Tuning a nanobody against a bacterial DUF3791 protein

Our target is a DUF3791 domain-containing protein from bacteria, with this sequence: MGSKYTYHGIDITLDVYEKICSVVELMAEKENKTFDECYFLFSSSEVYELLQNEESLMWSESAEYLLDEYYRRQEPILA

Our starting binder is this nanobody, numbered sequentially along the chain: QVQLQESGGGLVQAGGSLRLSCAASGTTLSIYSMGWYRQAPGKQREWVAGIGPRGGTNYADFVKGRFTISRDNAKNTVFLQMNSLKPEDTAVYYCNRVIAGRLEDQGPWGKGTQVTVSS

This is the structural model for those sequences.
């Protein structure tokens, strides 16, 4: 498999994929929801976007930190 | 007040198709992630599919590419095209927002639309 994510010459592709799965697994357990529903929710978020940006360094954070950031960034939808 | 009205259900033979509709009043659906859920007798309500405000979609594993969620924001409506239906798909189908948090905190729910698939 070729490298999709690289940071300063280091291939972090598996680190990014594993982190995404770990965050979604934590969310699914916490909310008592399926992996697929939580992936739908997380993949639509700013944290998911940052996690895939190598320069953000979000990929290096713990899954728990990232999930907390996900919840912290949820804003009420105001009309 | 917000009201959701599901329609398009019915009785079909296995292998058949149905198209469900979800119309909303009292709110504008275009800003929300919307989804379909289903509940069979004696079972908990379960997520089937979701569609985001920008059109991104995802599906529960058990639909296996047989269902397609879509939205028409001009009509304030969400759809579920169900193909290759199986008896296991028999349930009442509901639409709602897909939000973070526990399912019991979601509401209001509509009356749903019954889908019955005969073998």
């Amino acid at each position: 498999m070729g490298s999709k994510y690289t940071y300063h010459g280091i291939d972090i592709t598996l680190d990014v994929y594993e982190k995404i799965c770990s965050v979604v697994e934590l969310m699914a357990e916490k909310e008592n929801k399926t992996f697929d529903e939580c992936y739908f929710l997380f993949s639509s978020s700013e944290v998911y976007e940052l996690l895939q940006n190598e320069e953000s360094l979000m990929w290096s954070e713990s899954a728990e930190y990232l999930l907390d950031e996900y919840y912290r960034r949820q804003e009420p939808i105001l009309a | 007040q917000v009201q959701l009205q599901e329609s398009g259900g019915g009785l079909v033979q296995a292998g058949g198709s149905l198209r469900l509709s979800c119309a909303a009043s009292g709110t504008t659906l275009s800003i929300y992630s919307m989804g379909w859920y289903r509940q069979a007798p004696g079972k908990q309500r379960e997520w089937v599919a979701g569609i985001g405000p920008r059109g991104g979609t995802n599906y529960a594993d058990f639909v296996k590419g047989r269902f397609t969620i879509s939205r028409d924001n001009a009509k304030n409506t969400v759809f579920l095209q169900m193909n290759s239906l199986k008896p296991e798909d028999t349930a009442v189908y509901y639409c709602n927002r897909v939000i973070a948090g526990r399912l019991e905190d979601q509401g209001p729910w509509g009356k749903g639309t019954q889908v019955t698939v005969s073998s």

Every structure and every verdict on binding here comes from computation, not measurement.

We begin with G50E+N58S+R102H. Carrying these mutations, the modelled complex appears far less stable than the starting one. In the binder's CDR2, N58 originally rests against target F40 and hydrogen-bonds to the backbone of target D36, while G50 just grazes F40. In CDR3, R102 brushes target E31. The variant has no reliable pose, so we cannot see which mutation does the damage, and the start remains the running best.

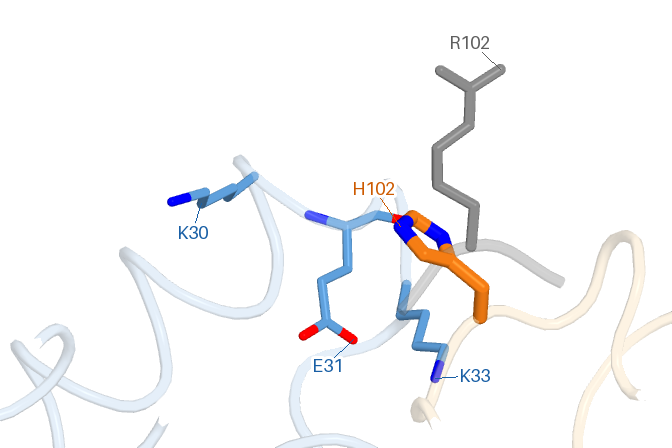
R102H is laid onto the earlier pose, with the old side chain in gray, the new one in orange and target K30, E31 and K33 in blue. Here and below, any dashes link polar atoms that lie close in one sampled model; only those that persist from model to model count as bonds in the text.

Under G52V, the interface is predicted to become neither stronger nor weaker. Valine presses on target F40, which glycine hardly reached, and binder Y37 gains packing against target E37. But binder N58 loses its hold on both D36 and F40 of the target. The gains and losses may cancel, and we keep the glycine.

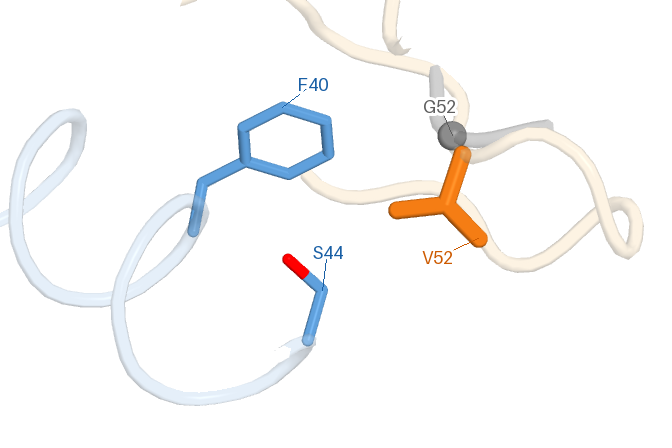
G52V is shown beside target F40 and S44.

After Y32W+A100N+R102K, the binder is expected to bind more loosely. Y32, in CDR1, has no consistent partner to begin with. In CDR3, A100 lightly touches a patch including target E31, Y70 and Y71, and R102 only skims E31. Such faint contacts, with no trustworthy pose for the variant, leave the loss unexplained. We stay with the start.

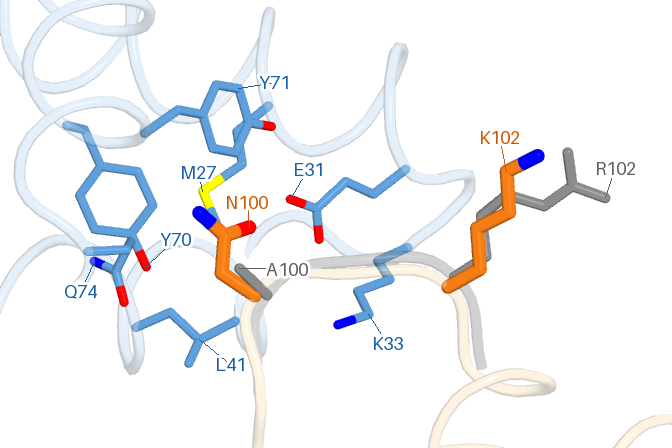
A100N and R102K are overlaid on the earlier pose near target E31, K33, Y70 and Y71.

The Y32F+G52S+V98F change is predicted to hurt binding badly. Of these binder residues, only V98 is firmly engaged, nestling from CDR3 against target E37, F40 and L41. A phenylalanine ring may be too large for a space that fits valine, though with three mutations and no dependable pose that is only an inference. None is kept.

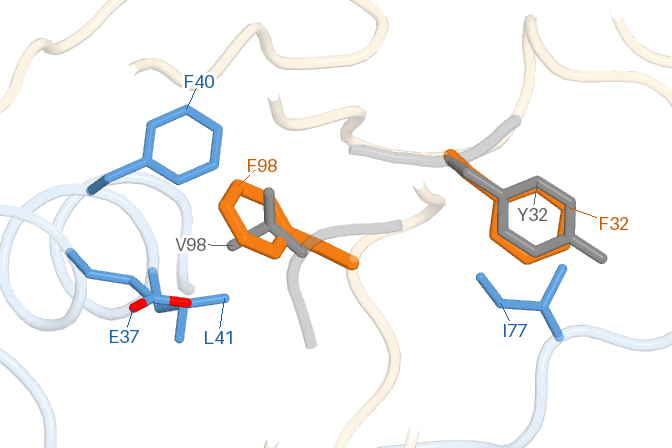
V98F and Y32F are placed on the earlier pose with target E37, F40, L41 and I77.

Carrying G50T+R54Q+G101A, the computed complex looks much less stable than the running best, and we set it aside. Before the change, binder G50 and R54 lie just within reach of target F40 and S44, respectively, and the backbone of G101 hydrogen-bonds to target E31 and K33. Replacing two glycines could crowd the interface or strain a loop, but the variant cannot be placed well enough to tell.

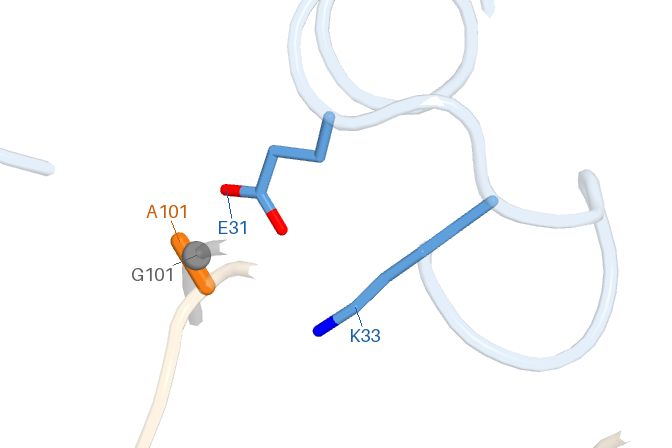
G101A is laid onto the earlier pose beside target E31 and K33.

Under G50N+G52T+Y59Q, the interface is expected to become far weaker. The original contacts are all slight: the two glycines with target F40, and binder Y59 with target D36. Again there is no convincing pose, and nothing carries forward. Notice that each step so far that gives position 50 a side chain fares very poorly, which suggests there is little room there.

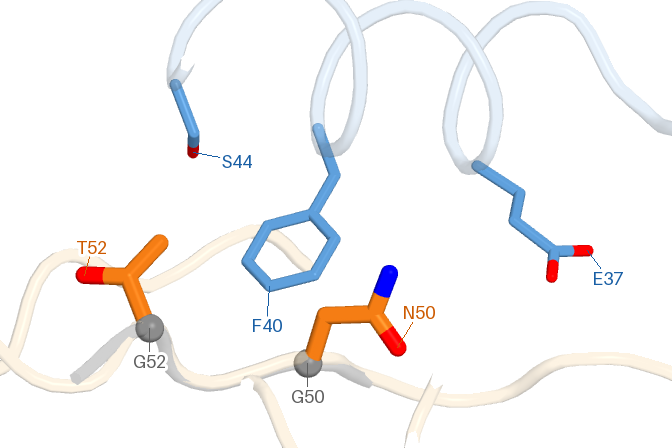
G52T and G50N are superimposed on the earlier pose near target E37, F40 and S44.

After Y32I, the prediction is that the nanobody binds much as before. Neither tyrosine nor isoleucine makes a lasting contact with the target, so this CDR1 position seems to contribute little. That also makes it a less likely culprit in the earlier combinations. The running best is unchanged.

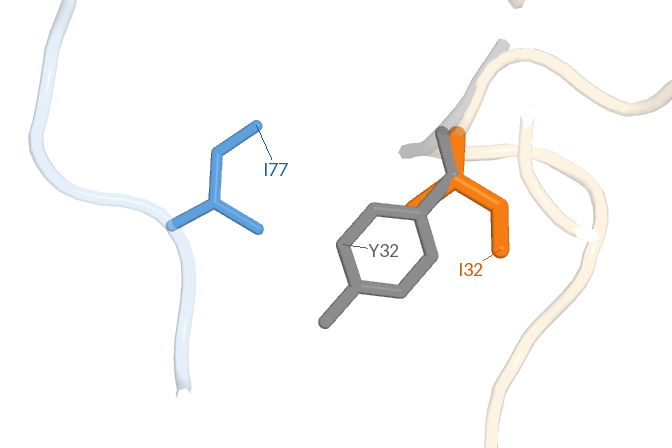
Y32I is shown with target I77.

The I31G+N58G+I99V change helps predicted binding, and it gives us a new running best. Binder position 31 has no steady contact before or after. Position 99 keeps its hydrogen bond to target K33, which runs through the binder's backbone and so needs no particular side chain. G58 actually gives up the bond to target D36 and most of the contact with F40. The contacts therefore don't explain the gain, and we carry all three mutations forward without crediting any one.

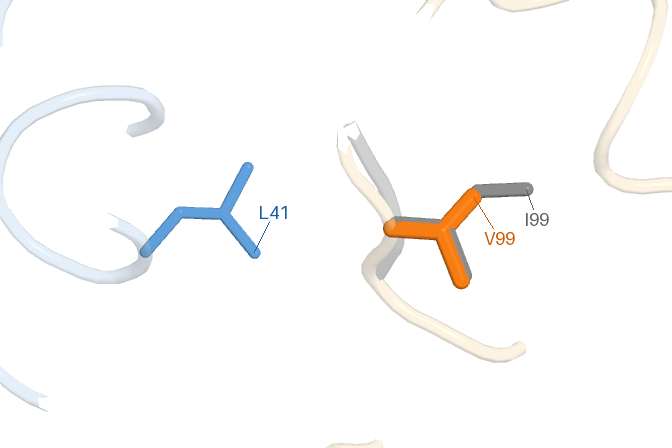
I99V is shown next to target L41.

Carrying G50D+G56I+V99L, the modelled complex appears far less stable than our new running best. Both glycines were at the edge of target F40, and V99 made the backbone bond to target K33. No credible pose emerges, but position 50 is again a suspect: aspartate adds both bulk and negative charge on a face that meets the target's acidic D36 and E37. We drop this set.

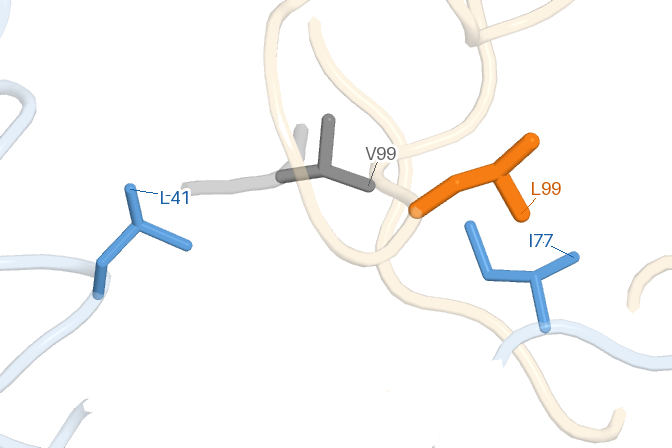
V99L is overlaid on the earlier pose with target L41 and I77.

Under I51T, the computed interface stays about as strong as it was. Threonine, like isoleucine, only brushes target F40. Binder R54 picks up a hydrogen bond to the backbone of target S44, with no evident benefit, perhaps because such a bond merely replaces one to water. We keep I51.

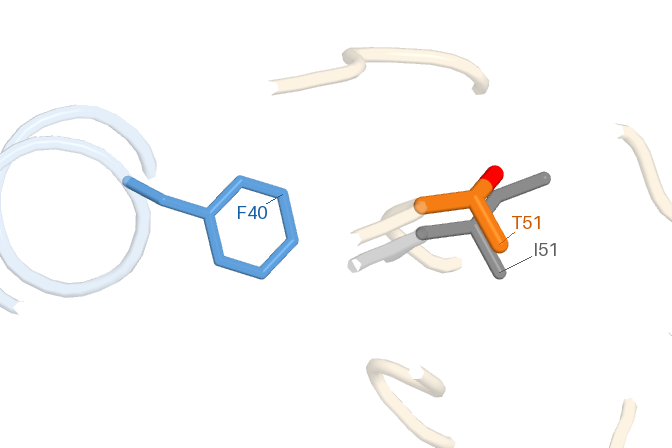
I51T is shown near target F40.

After G50L+G52R+V98I, the binder is predicted to bind much more loosely. Every mutation here adds bulk around target F40, which the two glycines grazed and V98 leaned on, along with target E37 and L41. Overcrowding is a reasonable guess, although the variant's placement is too uncertain to confirm it. The running best stands.

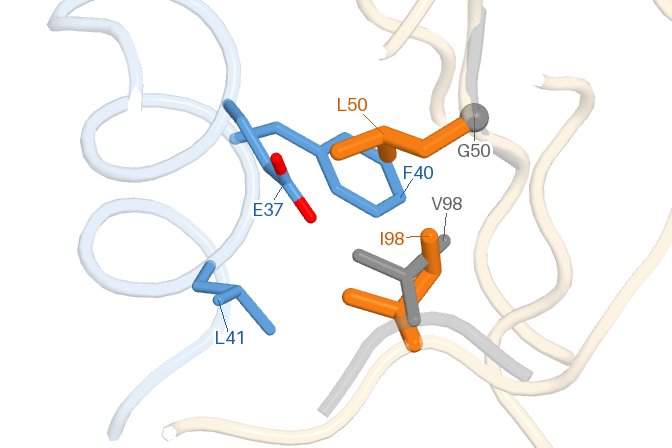
V98I and G50L are placed on the earlier pose beside target E37, F40 and L41.

The S33I+T57F+G58L change sharply hurts modelled binding. Locally, it looks attractive. Binder I33 keeps serine's contact with target F40 and adds S44, and L58 lies against target D36, E37 and F40, while position 57 stays marginal. But the whole binder shifts. Its P53 now meets target S44 and its R54 bonds to the backbone of target S44 and S45, while framework Y37 loses its hydrogen bond to target E37 and framework W47 comes away from target D36 and E37. Those framework contacts seem to be worth more than the new ones, and the set is not kept.

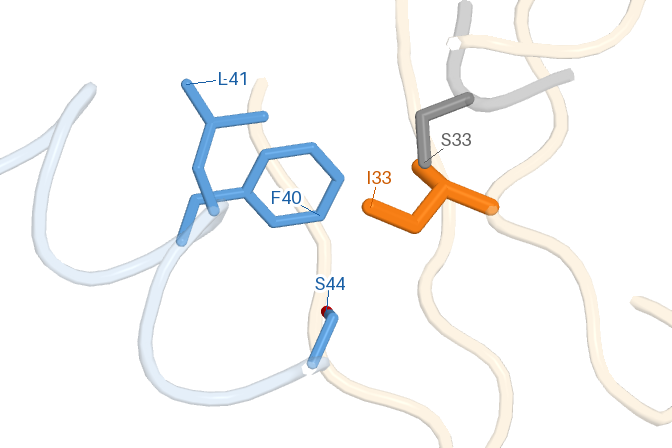
S33I is shown with target F40, L41 and S44.

Carrying G52A+A100N+G101V, the predicted complex appears more stable than the running best, and takes its place. A52 sets a methyl group against target F40. Where A100 rested on target Y70, N100 hydrogen-bonds to target E31 and Y70 and packs against both, as well as Y71. An amide suits that mixed patch, since it can donate to a carboxylate and pair with a tyrosine hydroxyl. V101 keeps the backbone bond to target K33 but loses the one to E31.

Elsewhere, binder Y37 settles against target E37, binder R102 bonds to the backbone of target K30, and binder L103 forms a backbone-to-backbone bond with target E31. It is tempting to credit A100N, but it also belonged to an earlier losing combination, so context matters. All three mutations go forward together.

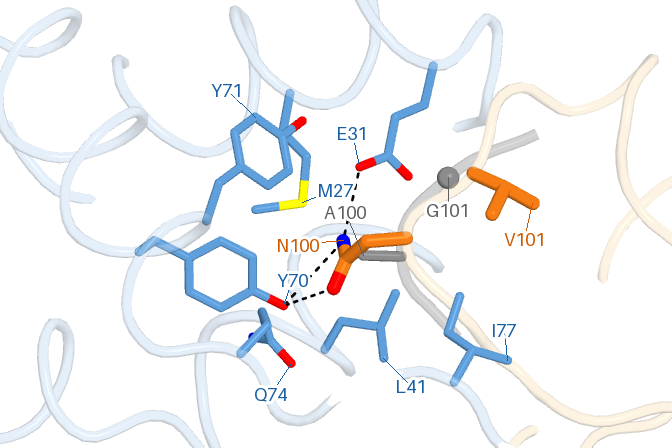
A100N and G101V are shown among target M27, E31, L41, Y70, Y71 and Q74.

Under R102L, the interface is predicted to become stronger, and here a single mutation earns the credit. Arginine lay against target E31 and bonded to the backbone of K30. Leucine gives up that bond and packs against target K30, E31 and Y71. It probably suits the site because the aromatic ring and the carbon stems of lysine and glutamate offer a nonpolar surface, despite the charges nearby.

The loop adjusts around it. Binder V101 switches its backbone bond from target K33 to E31 and packs against both, while the bonds from binder L103 to target E31 and from binder E104 to target N32 disappear. So a design can lose hydrogen bonds and still become the running best, as this one does.

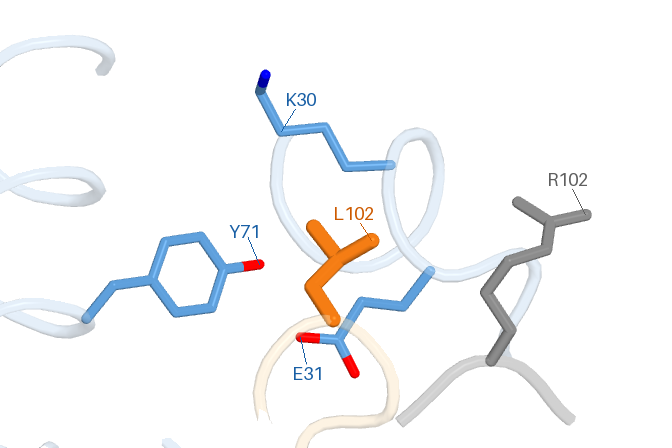
R102L is shown with target K30, E31 and Y71, the old binder laid onto the new pose.

After S33A+R54K+G56N, the binder is expected to bind about as tightly as before. Alanine meets target F40 just as serine did, so the hydroxyl at position 33 looks dispensable. K54 loses arginine's faint touch on target S44, while N56 hydrogen-bonds to that serine, where glycine had only skimmed F40. Once more a new bond at S44 comes with no net gain, and we leave these mutations behind.

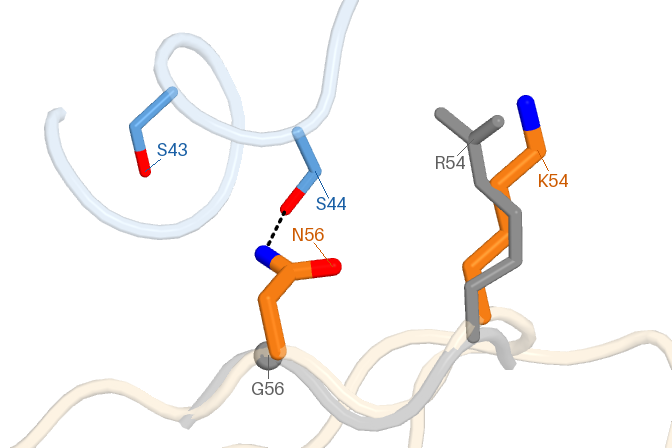
G56N and R54K are shown beside target S43 and S44.

The A52P+R54V+G58I change is computed to hurt binding severely. Proline still sits against target F40, V54 loses only a marginal contact with target S44, and I58 packs against target Y39 and F40, where glycine did very little. The contacts alone don't account for so large a drop. Proline may distort CDR2, or position 58 may tolerate bulk poorly, as the earlier leucine hinted. We keep the running best.

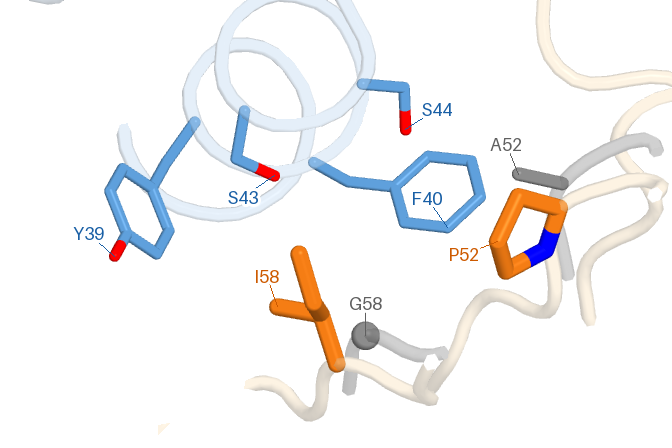
G58I and A52P are shown with target Y39, F40, S43 and S44.

Carrying G58E+Y59R+V98Q, the modelled complex appears far less stable than the running best. Binder G58 and Y59 had only glancing contacts, with target F40 and D36, whereas V98 was tucked against target E37, F40 and L41. Glutamine would put a polar group on that largely greasy patch, and glutamate could be repelled by the target's nearby acids. Without a reliable pose, both ideas remain guesses, and nothing is adopted.

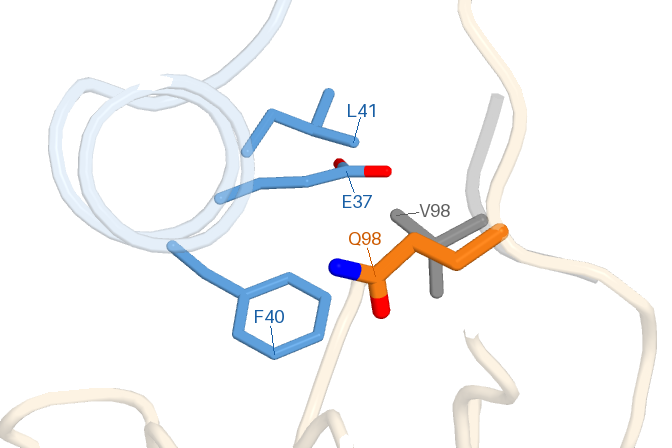
V98Q is laid onto the earlier pose near target E37, F40 and L41.

The best design overall, then, carries I31G+G52A+N58G+I99V+A100N+G101V+R102L. It is predicted to bind far better than the start, and its interface is modelled with confidence. Here is its sequence: QVQLQESGGGLVQAGGSLRLSCAASGTTLSGYSMGWYRQAPGKQREWVAGIAPRGGTGYADFVKGRFTISRDNAKNTVFLQMNSLKPEDTAVYYCNRVVNVLLEDQGPWGKGTQVTVSS

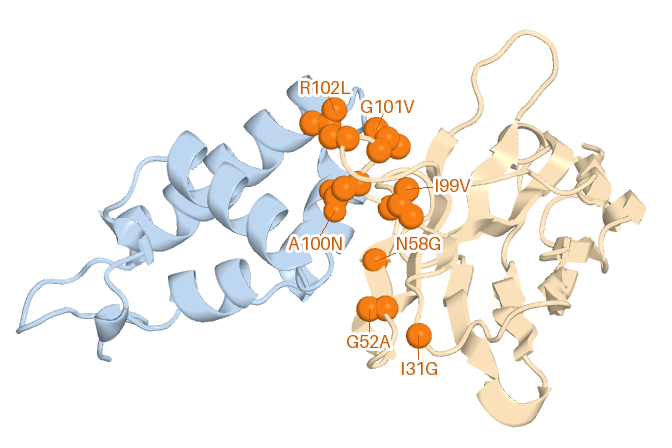
The whole final complex is shown with the target in pale blue, the binder in pale orange and the side chains that differ from the start as orange spheres.

So what does this target want from a binder? Around its F40, the predictions favor small binder side chains: serine or alanine at 33, glycine at 50 and 58, and alanine at 52, where valine is also tolerated in the starting design. They favor keeping V98 against target E37, F40 and L41, and preserving the framework contacts, with Y37 bonded to target E37, W47 lying across target D36, E37 and F40, and the backbone of D61 bonded to target D36.

Further along CDR3, the favored design has backbone bonds from V99 and V101 to target K33 and E31, a compact amide at 100 between target E31 and Y70, and nonpolar side chains beyond it, with L102 against target K30, E31 and Y71, and L103 against target Y71 and Q74. Of the mutations we keep, only R102L shows its benefit in isolation.

The predictions disfavor any of the side chains tried at binder position 50, large or acidic residues at 58, and replacements for V98, though each of those warnings comes from combined mutations. They also show no reward for extra hydrogen bonds around target S44. What they favor is leaving room for F40, holding the framework in place, and improving the fit of CDR3 around target E31, Y70 and Y71.